# A minibinder against the helical face of Theileria parva TCTP

An arginine projects from a lysine-rich helical face of the translationally-controlled tumor protein (TCTP) homolog of Theileria parva. This face was the target of a 90-residue minibinder.

Target sequence: MKVYKDLYSNDEVCSDAYDHHDPFDNADLSSVAFEVKTSKVPKGEEDYGIGYNDEEGADQMNVDPNVEMVVDVVDKFGLQSLSLTKKDYSSYIRKYIQRLVATLQEKNPERVEPFKTTVSDFVKHVLANFEDFEFYVGESLDYEAGLVYAYYKGEEVSPRLVFLKDGLVEERY

Starting binder: SSDMGELIEERFSPEAITEILDDVENPEVEFAIMKKLLDYLVAADAVRKAKSGKERAEREKELEERKEELVEAMGGSEELREAARRRAAQ

Co-folded model of the target and the binder:
């Protein structure tokens, strides 16, 4: 199993238990980001799915109507909701991108130009559709580290989450 | 009096530009300047890492071009001039 940790906070924010999709159905952005589809689950049920791939088991659960329903990835990784104005986001993302580029300049300089080009398009998309987004931070509440971007695709009742790849490190367990 | 472009050119400071951007209210203006500042900073790093006199000279030319583009962009926006005045007053 691979866990994705924020490069700067070291918070665990996702894992390979969740399939990656092109962000916003836009393959051109896939070099800088990935998207995961989430599900609403009873609070605490994320561990129930470990080694459990049988849809019949899920269908047979008698969901108590009084049980709190949560977004699986959000609950699993302790992601914390964050309210941002458009100006808050633009100031944040400017500083965050500068920090990532500085890190890439030292650790993977060949990545710098492709990252700059494509992440610019990612940010333009977020700013142009800002009212459609909700944001999360990792469990440690490090507001200078990476964000998790949430939006609802079509009529889906659970959000899509988008992660910037260059702000994550993979760890095998 | 000098416009913003001439002021930035005379006392160029990427740190001062970064602080001015903190006070910009229009995200599209901020984003446009951020892209040019980032290009400048990447060019500056490339100069620092040059391994020969020829390579350094080429990279210094790129750096100067990115500086000129950034200075021009800063001077072309009334919002940026306003933000710079507010920062200077503090």
């Amino acid at each position: 199993m691979k866990v994705y940790k924020d490069l700067y906070s070291n918070d665990e924010v996702c894992s390979d238990a969740y399939d990656h999709h092109d962000p916003f159905d836009n393959a051109d952005l896939s070099s800088v980001a990935f998207e995961v589809k989430t599900s609403k689950v009873p609070k605490g049920e994320e561990d129930y799915g470990i080694g459990y791939n049988d849809e019949e088991g899920a269908d047979q659960m008698n969901v108590d109507p009084n049980v709190e329903m949560v977004v699986d990835v959000v609950d699993k990784f302790g992601l914390q909701s964050l309210s941002l104005t458009k100006k808050d986001y633009s100031s944040y993302i400017r500083k965050y991108i500068q920090r990532l580029v500085a890190t890439l300049q030292e650790k993977n300089p060949e990545r710098v130009e492709p990252f700059k080009t494509t992440v610019s398009d990612f940010v333009k998309h977020v700013l142009a559709n800002f009212e459609d987004f909700e944001f999360y931070v990792g469990e440690s509440l490090d507001y200078e580290a990476g964000l998790v971007y949430a939006y609802y695709k079509g009529e889906e009742v659970s959000p899509r989450l988008v992660f910037l790849k260059d702000g994550l490190v993979e760890e095998r367990y | 009096s000098s416009d913003m472009g001439e002021l930035i050119e005379e006392r160029f400071s990427p740190e001062a530009i970064t602080e001015i951007l903190d006070d910009v209210e229009n995200p599209e203006v901020e984003f446009a300047i951020m892209k040019k500042l980032l290009d400048y900073l990447v060019a500056a790093d490339a100069v620092r890492k040059a391994k020969s006199g020829k390579e350094r000279a080429e990279r210094e030319k790129e750096l100067e071009e990115r500086k000129e583009e950034l200075v021009e962009a800063m001077g072309g926006s009334e919002e940026l001039r306003e933000a710079a005045r507010r920062r200077a007053a503090q």

All structures and outcomes were computed rather than measured, with each change in binding reflecting how a structure prediction model rated that variant's interface. Each trial made replacements in the template, meaning the best design so far.

In the starting model, the binder's second and third helices met around that arginine, Arg94. Binder Asp22 and Glu30 formed salt bridges with it, while Leu21 and Met34 lay against it. The third helix then ran along the target toward its Gln105 and Glu106.

## The body of the contact helices

Trial 1 combined P27G and M34G and was predicted to diminish binding greatly. In the binder's third helix, Pro27 had rested against target Lys86 and Met34 against target Arg94. With the glycines, the binder could not be placed reliably. Glycine offers no side chain for packing and tends to loosen helices, so either effect may have contributed, at either position.

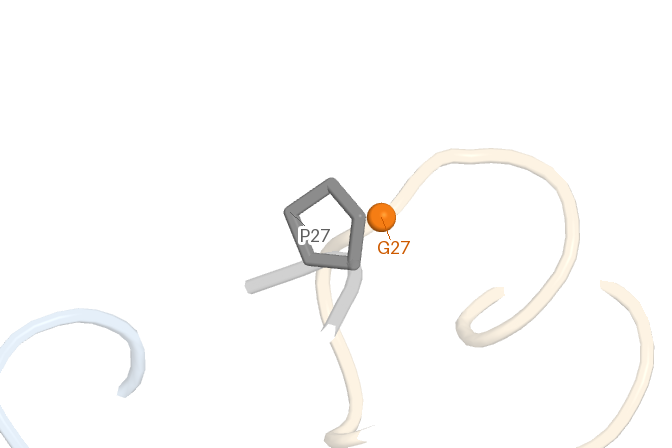
P27G, with the old binder laid onto the new pose, the old side chain gray and the new residue orange; target residues, blue in close-ups, were too distant to draw. Throughout, dashed lines are the polar contacts of just the one model drawn; the text counts only contacts that most of the models share.

Trial 2 tried L41M, and predicted binding fell sharply. Binder Leu41, farther along the third helix, had only grazed target Gln98 and Gln105. Methionine settled against Gln98, and binder Thr18 gained hydrogen bonds to target Arg94 and Gln98. These apparently favorable contacts did not explain the loss.

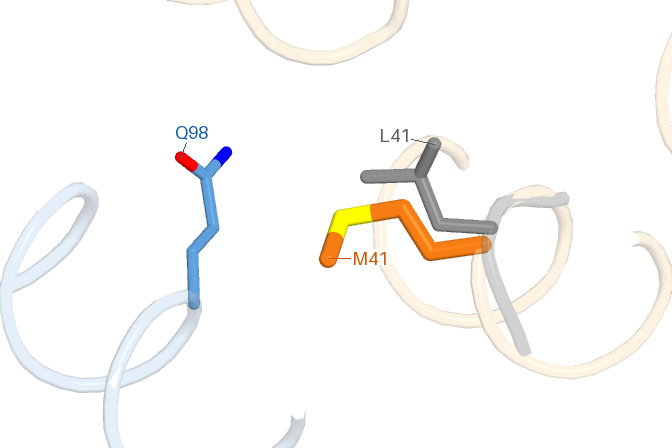
L41M beside target Gln98.

In trial 3, I20A was predicted to diminish binding. Neither residue at this second-helix position kept a steady hold on the target. Contacts shifted elsewhere, with binder Pro27 leaving target Lys86 and binder Phe31 leaving target Ser120, although others formed. The larger isoleucine may have supported the binder's own fold.

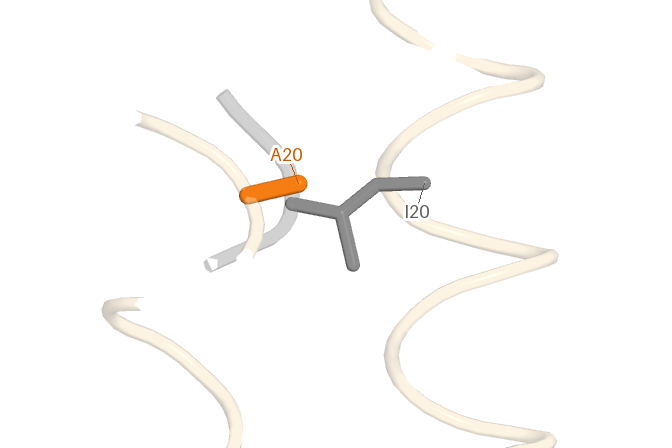
I20A, with no target residue near enough to draw.

## The Gln105 and Glu106 edge, and positions off the interface

Trial 4 paired E9L with D45Y, which probably diminished predicted binding. Binder Asp45, in the third helix, had touched target Gln105 while sitting near the like charge of target Glu106. Tyrosine lay against both and hydrogen-bonded to Glu106. Position 9, in the binder's first helix, made no lasting target contact before or after, but binder Pro27, Glu30 and Phe31 each lost some packing.

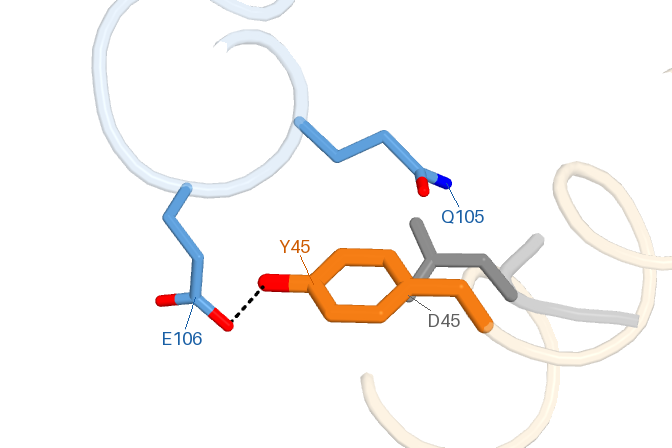
D45Y with target Gln105 and Glu106.

D23E and D45Y, combined in trial 5, were predicted to boost binding slightly. Binder Tyr45 made the same contacts as in the previous trial, while position 23 in the second helix stayed off the target. Exchanging a repelling carboxylate for a neutral hydrogen-bonding ring plausibly helped, although neither replacement was tested alone. The contrast with trial 4 suggested that the accompanying replacement mattered. Both D23E and D45Y entered the template.

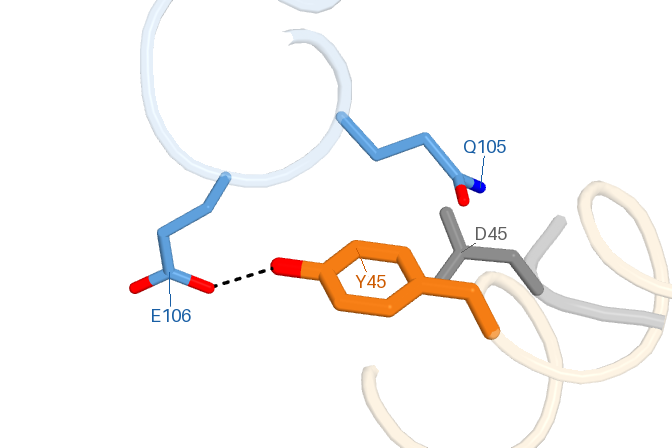
D45Y alongside target Gln105 and Glu106.

Trial 6, E65K, left predicted binding about the same. This charge reversal lay in the binder's fourth helix, where neither side chain engaged the target. The hydrogen bond from binder Tyr45 to target Glu106 disappeared, hinting that it was dispensable. The template kept Glu65.

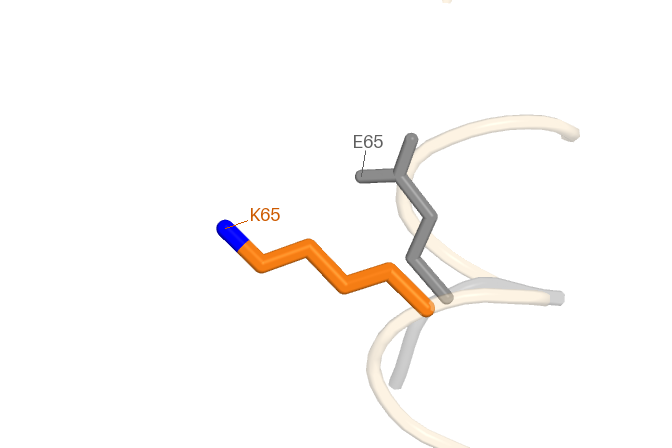
E65K, with no target residue within drawing distance.

## Around Arg94 and Gln98

Trial 7 introduced T18N and was predicted to boost binding. Binder Thr18, in the second helix, had merely brushed target Arg94 and Lys95. Asparagine hydrogen-bonded to target Arg94 and Gln98, including a backbone hydrogen bond with the arginine. Its amide reaches farther than threonine's hydroxyl and can both donate and accept, which likely suited these polar neighbors. Asn18 was carried forward.

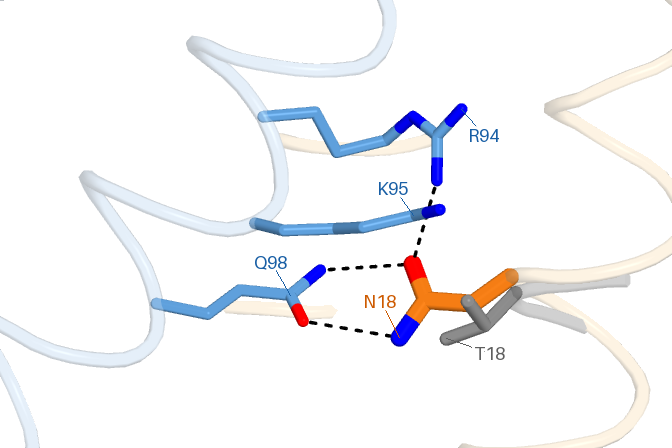
T18N among target Arg94, Lys95 and Gln98.

With L38Q in trial 8, predicted binding diminished. Binder Leu38, midway along the third helix, had nestled among target Ile97, Gln98, Val101 and Lys116. Glutamine kept only faint contact with Ile97 and Lys116. A polar amide was presumably a poor match for this largely hydrocarbon patch, to which even lysine can contribute its long carbon chain.

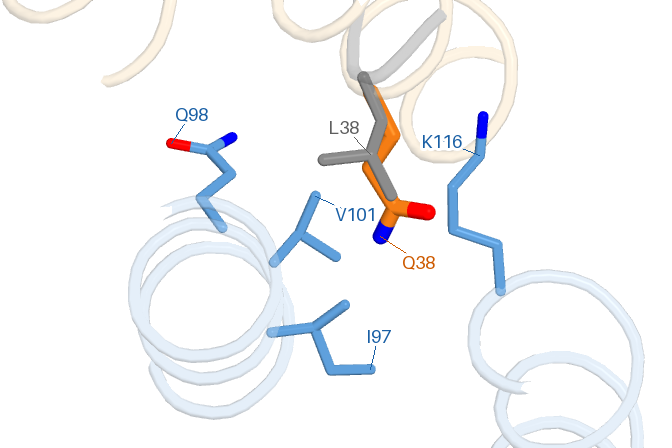
L38Q with target Ile97, Gln98, Val101 and Lys116.

Trial 9 tested N18D, with essentially no change in predicted binding. The binder's aspartate kept a hydrogen bond to target Gln98 and engaged target Arg94 through a salt bridge in place of asparagine's hydrogen bonds. Reaching both partners seemed to matter more than carrying a charge. Asn18 stayed in the template.

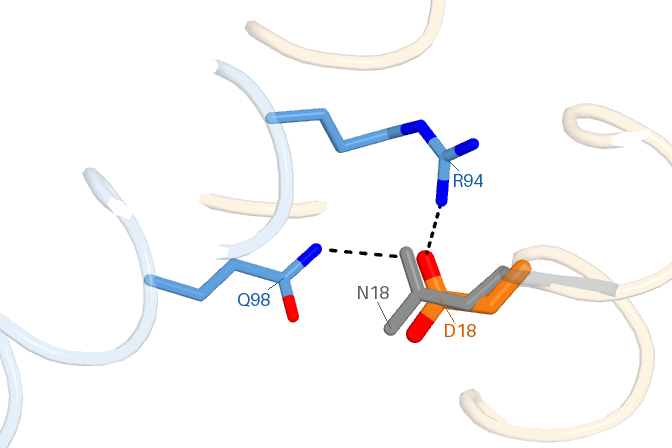
N18D with target Arg94 and Gln98.

Trial 10 joined N18T to L41M, and the pair was predicted to diminish binding. Threonine gave up the hydrogen bonds of binder Asn18 to target Arg94 and Gln98, while binder Met41 leaned on Gln98 much as leucine did in this template. The lost bonds offered a likely explanation, but L41M had been unfavorable alone and may have shared the responsibility.

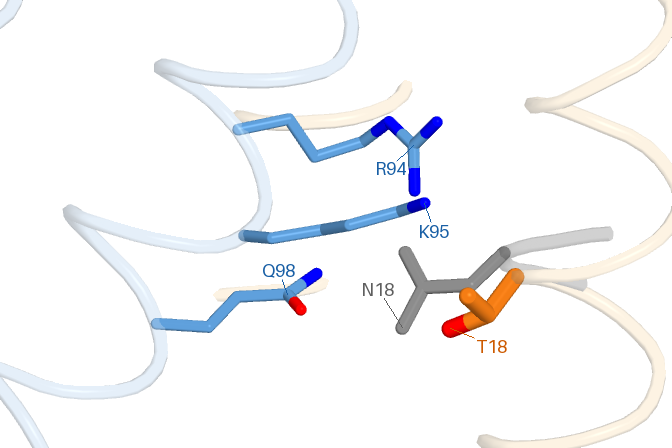
N18T near target Arg94, Lys95 and Gln98.

## Along the third helix

Predicted binding held about steady with Y45T in trial 11. Binder Tyr45 had rested on target Gln105, and threonine preserved that contact while adding a hydrogen bond. Nearby, binder Arg48 regained a salt bridge with target Glu106. An aromatic ring therefore appeared unnecessary here, though the template retained it.

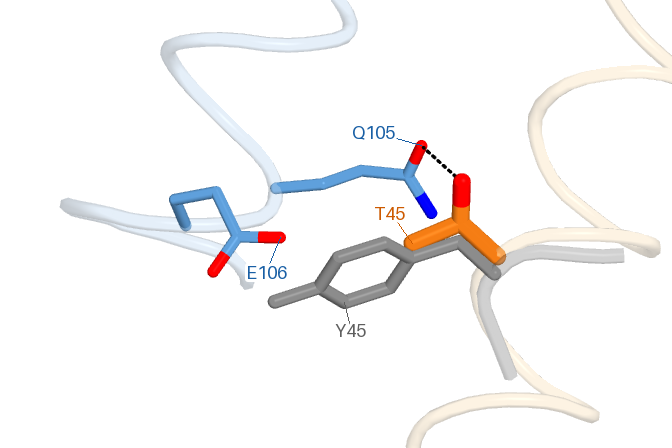
Y45T beside target Gln105 and Glu106.

Trial 12, L41S, made little difference to predicted binding. The small serine lost binder Leu41's contact with target Gln98 and only skimmed target Gln105. That packing apparently contributed little. Tolerating serine but not methionine, the position may have been sensitive to a longer side chain. Leu41 remained.

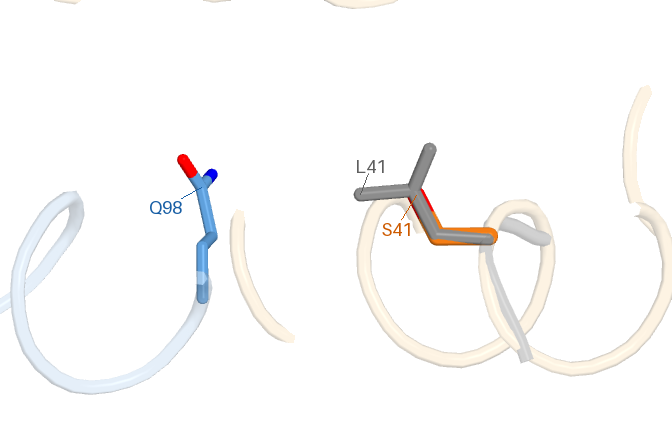
L41S with target Gln98.

In trial 13, K35M was predicted to boost binding. Binder Lys35 had held its positive charge close to target Lys124, whereas methionine lay against target Lys116 and Ser120. The replacement likely relieved repulsion while supplying a flexible nonpolar surface. Binder Glu28 also gained a salt bridge to target Lys86, and Met35 joined the template.

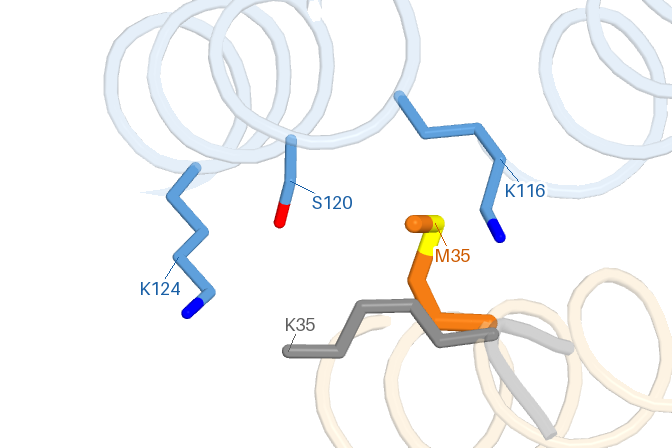
K35M among target Lys116, Ser120 and Lys124.

## The polar flanks of the interface

Trial 14 combined N18T with E65K and diminished predicted binding. Binder position 18 again lost its hydrogen bonds to target Arg94 and Gln98, and binder Asp22 lost its links to target Lys87 and Lys95. Binder position 65 stayed clear of the target. Since E65K alone had been neutral in an earlier template, N18T was the likelier cause.

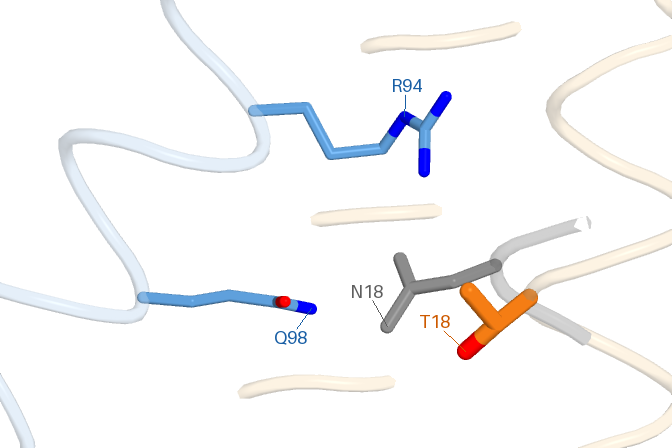
N18T with target Arg94 and Gln98.

Together, N26D and Y45S in trial 15 were predicted to diminish binding. Binder Tyr45 had covered target Gln105 and Glu106, but serine scarcely reached Gln105. Binder loop position 26 had no stable target contact in either form, yet neighboring Pro27 lost its contact with target Ser90, and Glu28 its bridge to target Lys86. Lost packing at position 45, a disturbed loop, or both could have been responsible.

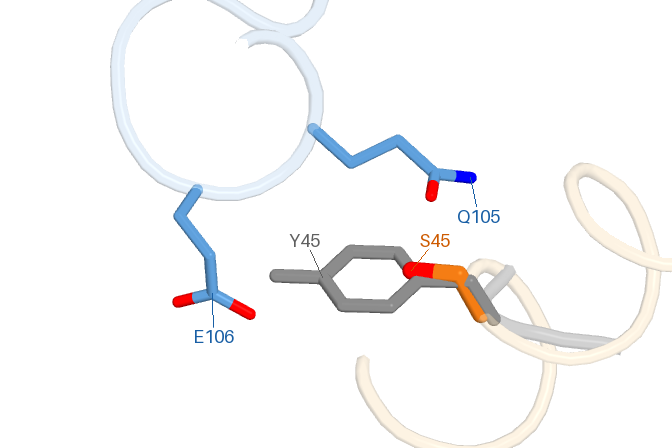
Y45S near target Gln105 and Glu106.

## The interface as a whole

The best design was the template from trial 13, carrying T18N, D23E, K35M and D45Y. It was predicted to bind far better than the start, with a confidently modelled interface.

Final binder: SSDMGELIEERFSPEAINEILDEVENPEVEFAIMMKLLDYLVAAYAVRKAKSGKERAEREKELEERKEELVEAMGGSEELREAARRRAAQ

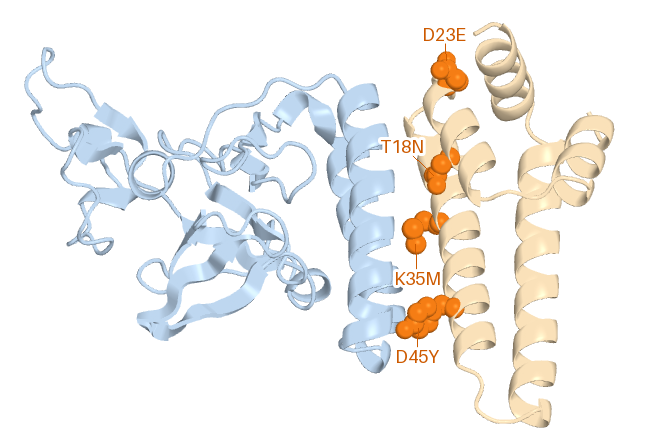
The final complex, with the target pale blue, the binder pale orange and the side chains that differ from the start as orange spheres.

The predictions favored a binder that surrounded target Arg94 with polar partners: asparagine or aspartate at position 18, also reaching target Gln98, alongside the acidic Asp22 and Glu30, which were never varied. Along the binder's third helix they favored nonpolar side chains, with Met35 and Leu38 continuing the surface formed by Phe31 and Met34. At position 45, tyrosine or threonine served about equally against target Gln105.

The choices to avoid, by these predictions, were a positive charge at binder position 35, a polar side chain at 38, threonine at 18, methionine at 41, and glycines at 27 and 34 together. They also favored keeping binder Ile20, even though it had no steady contact with the target.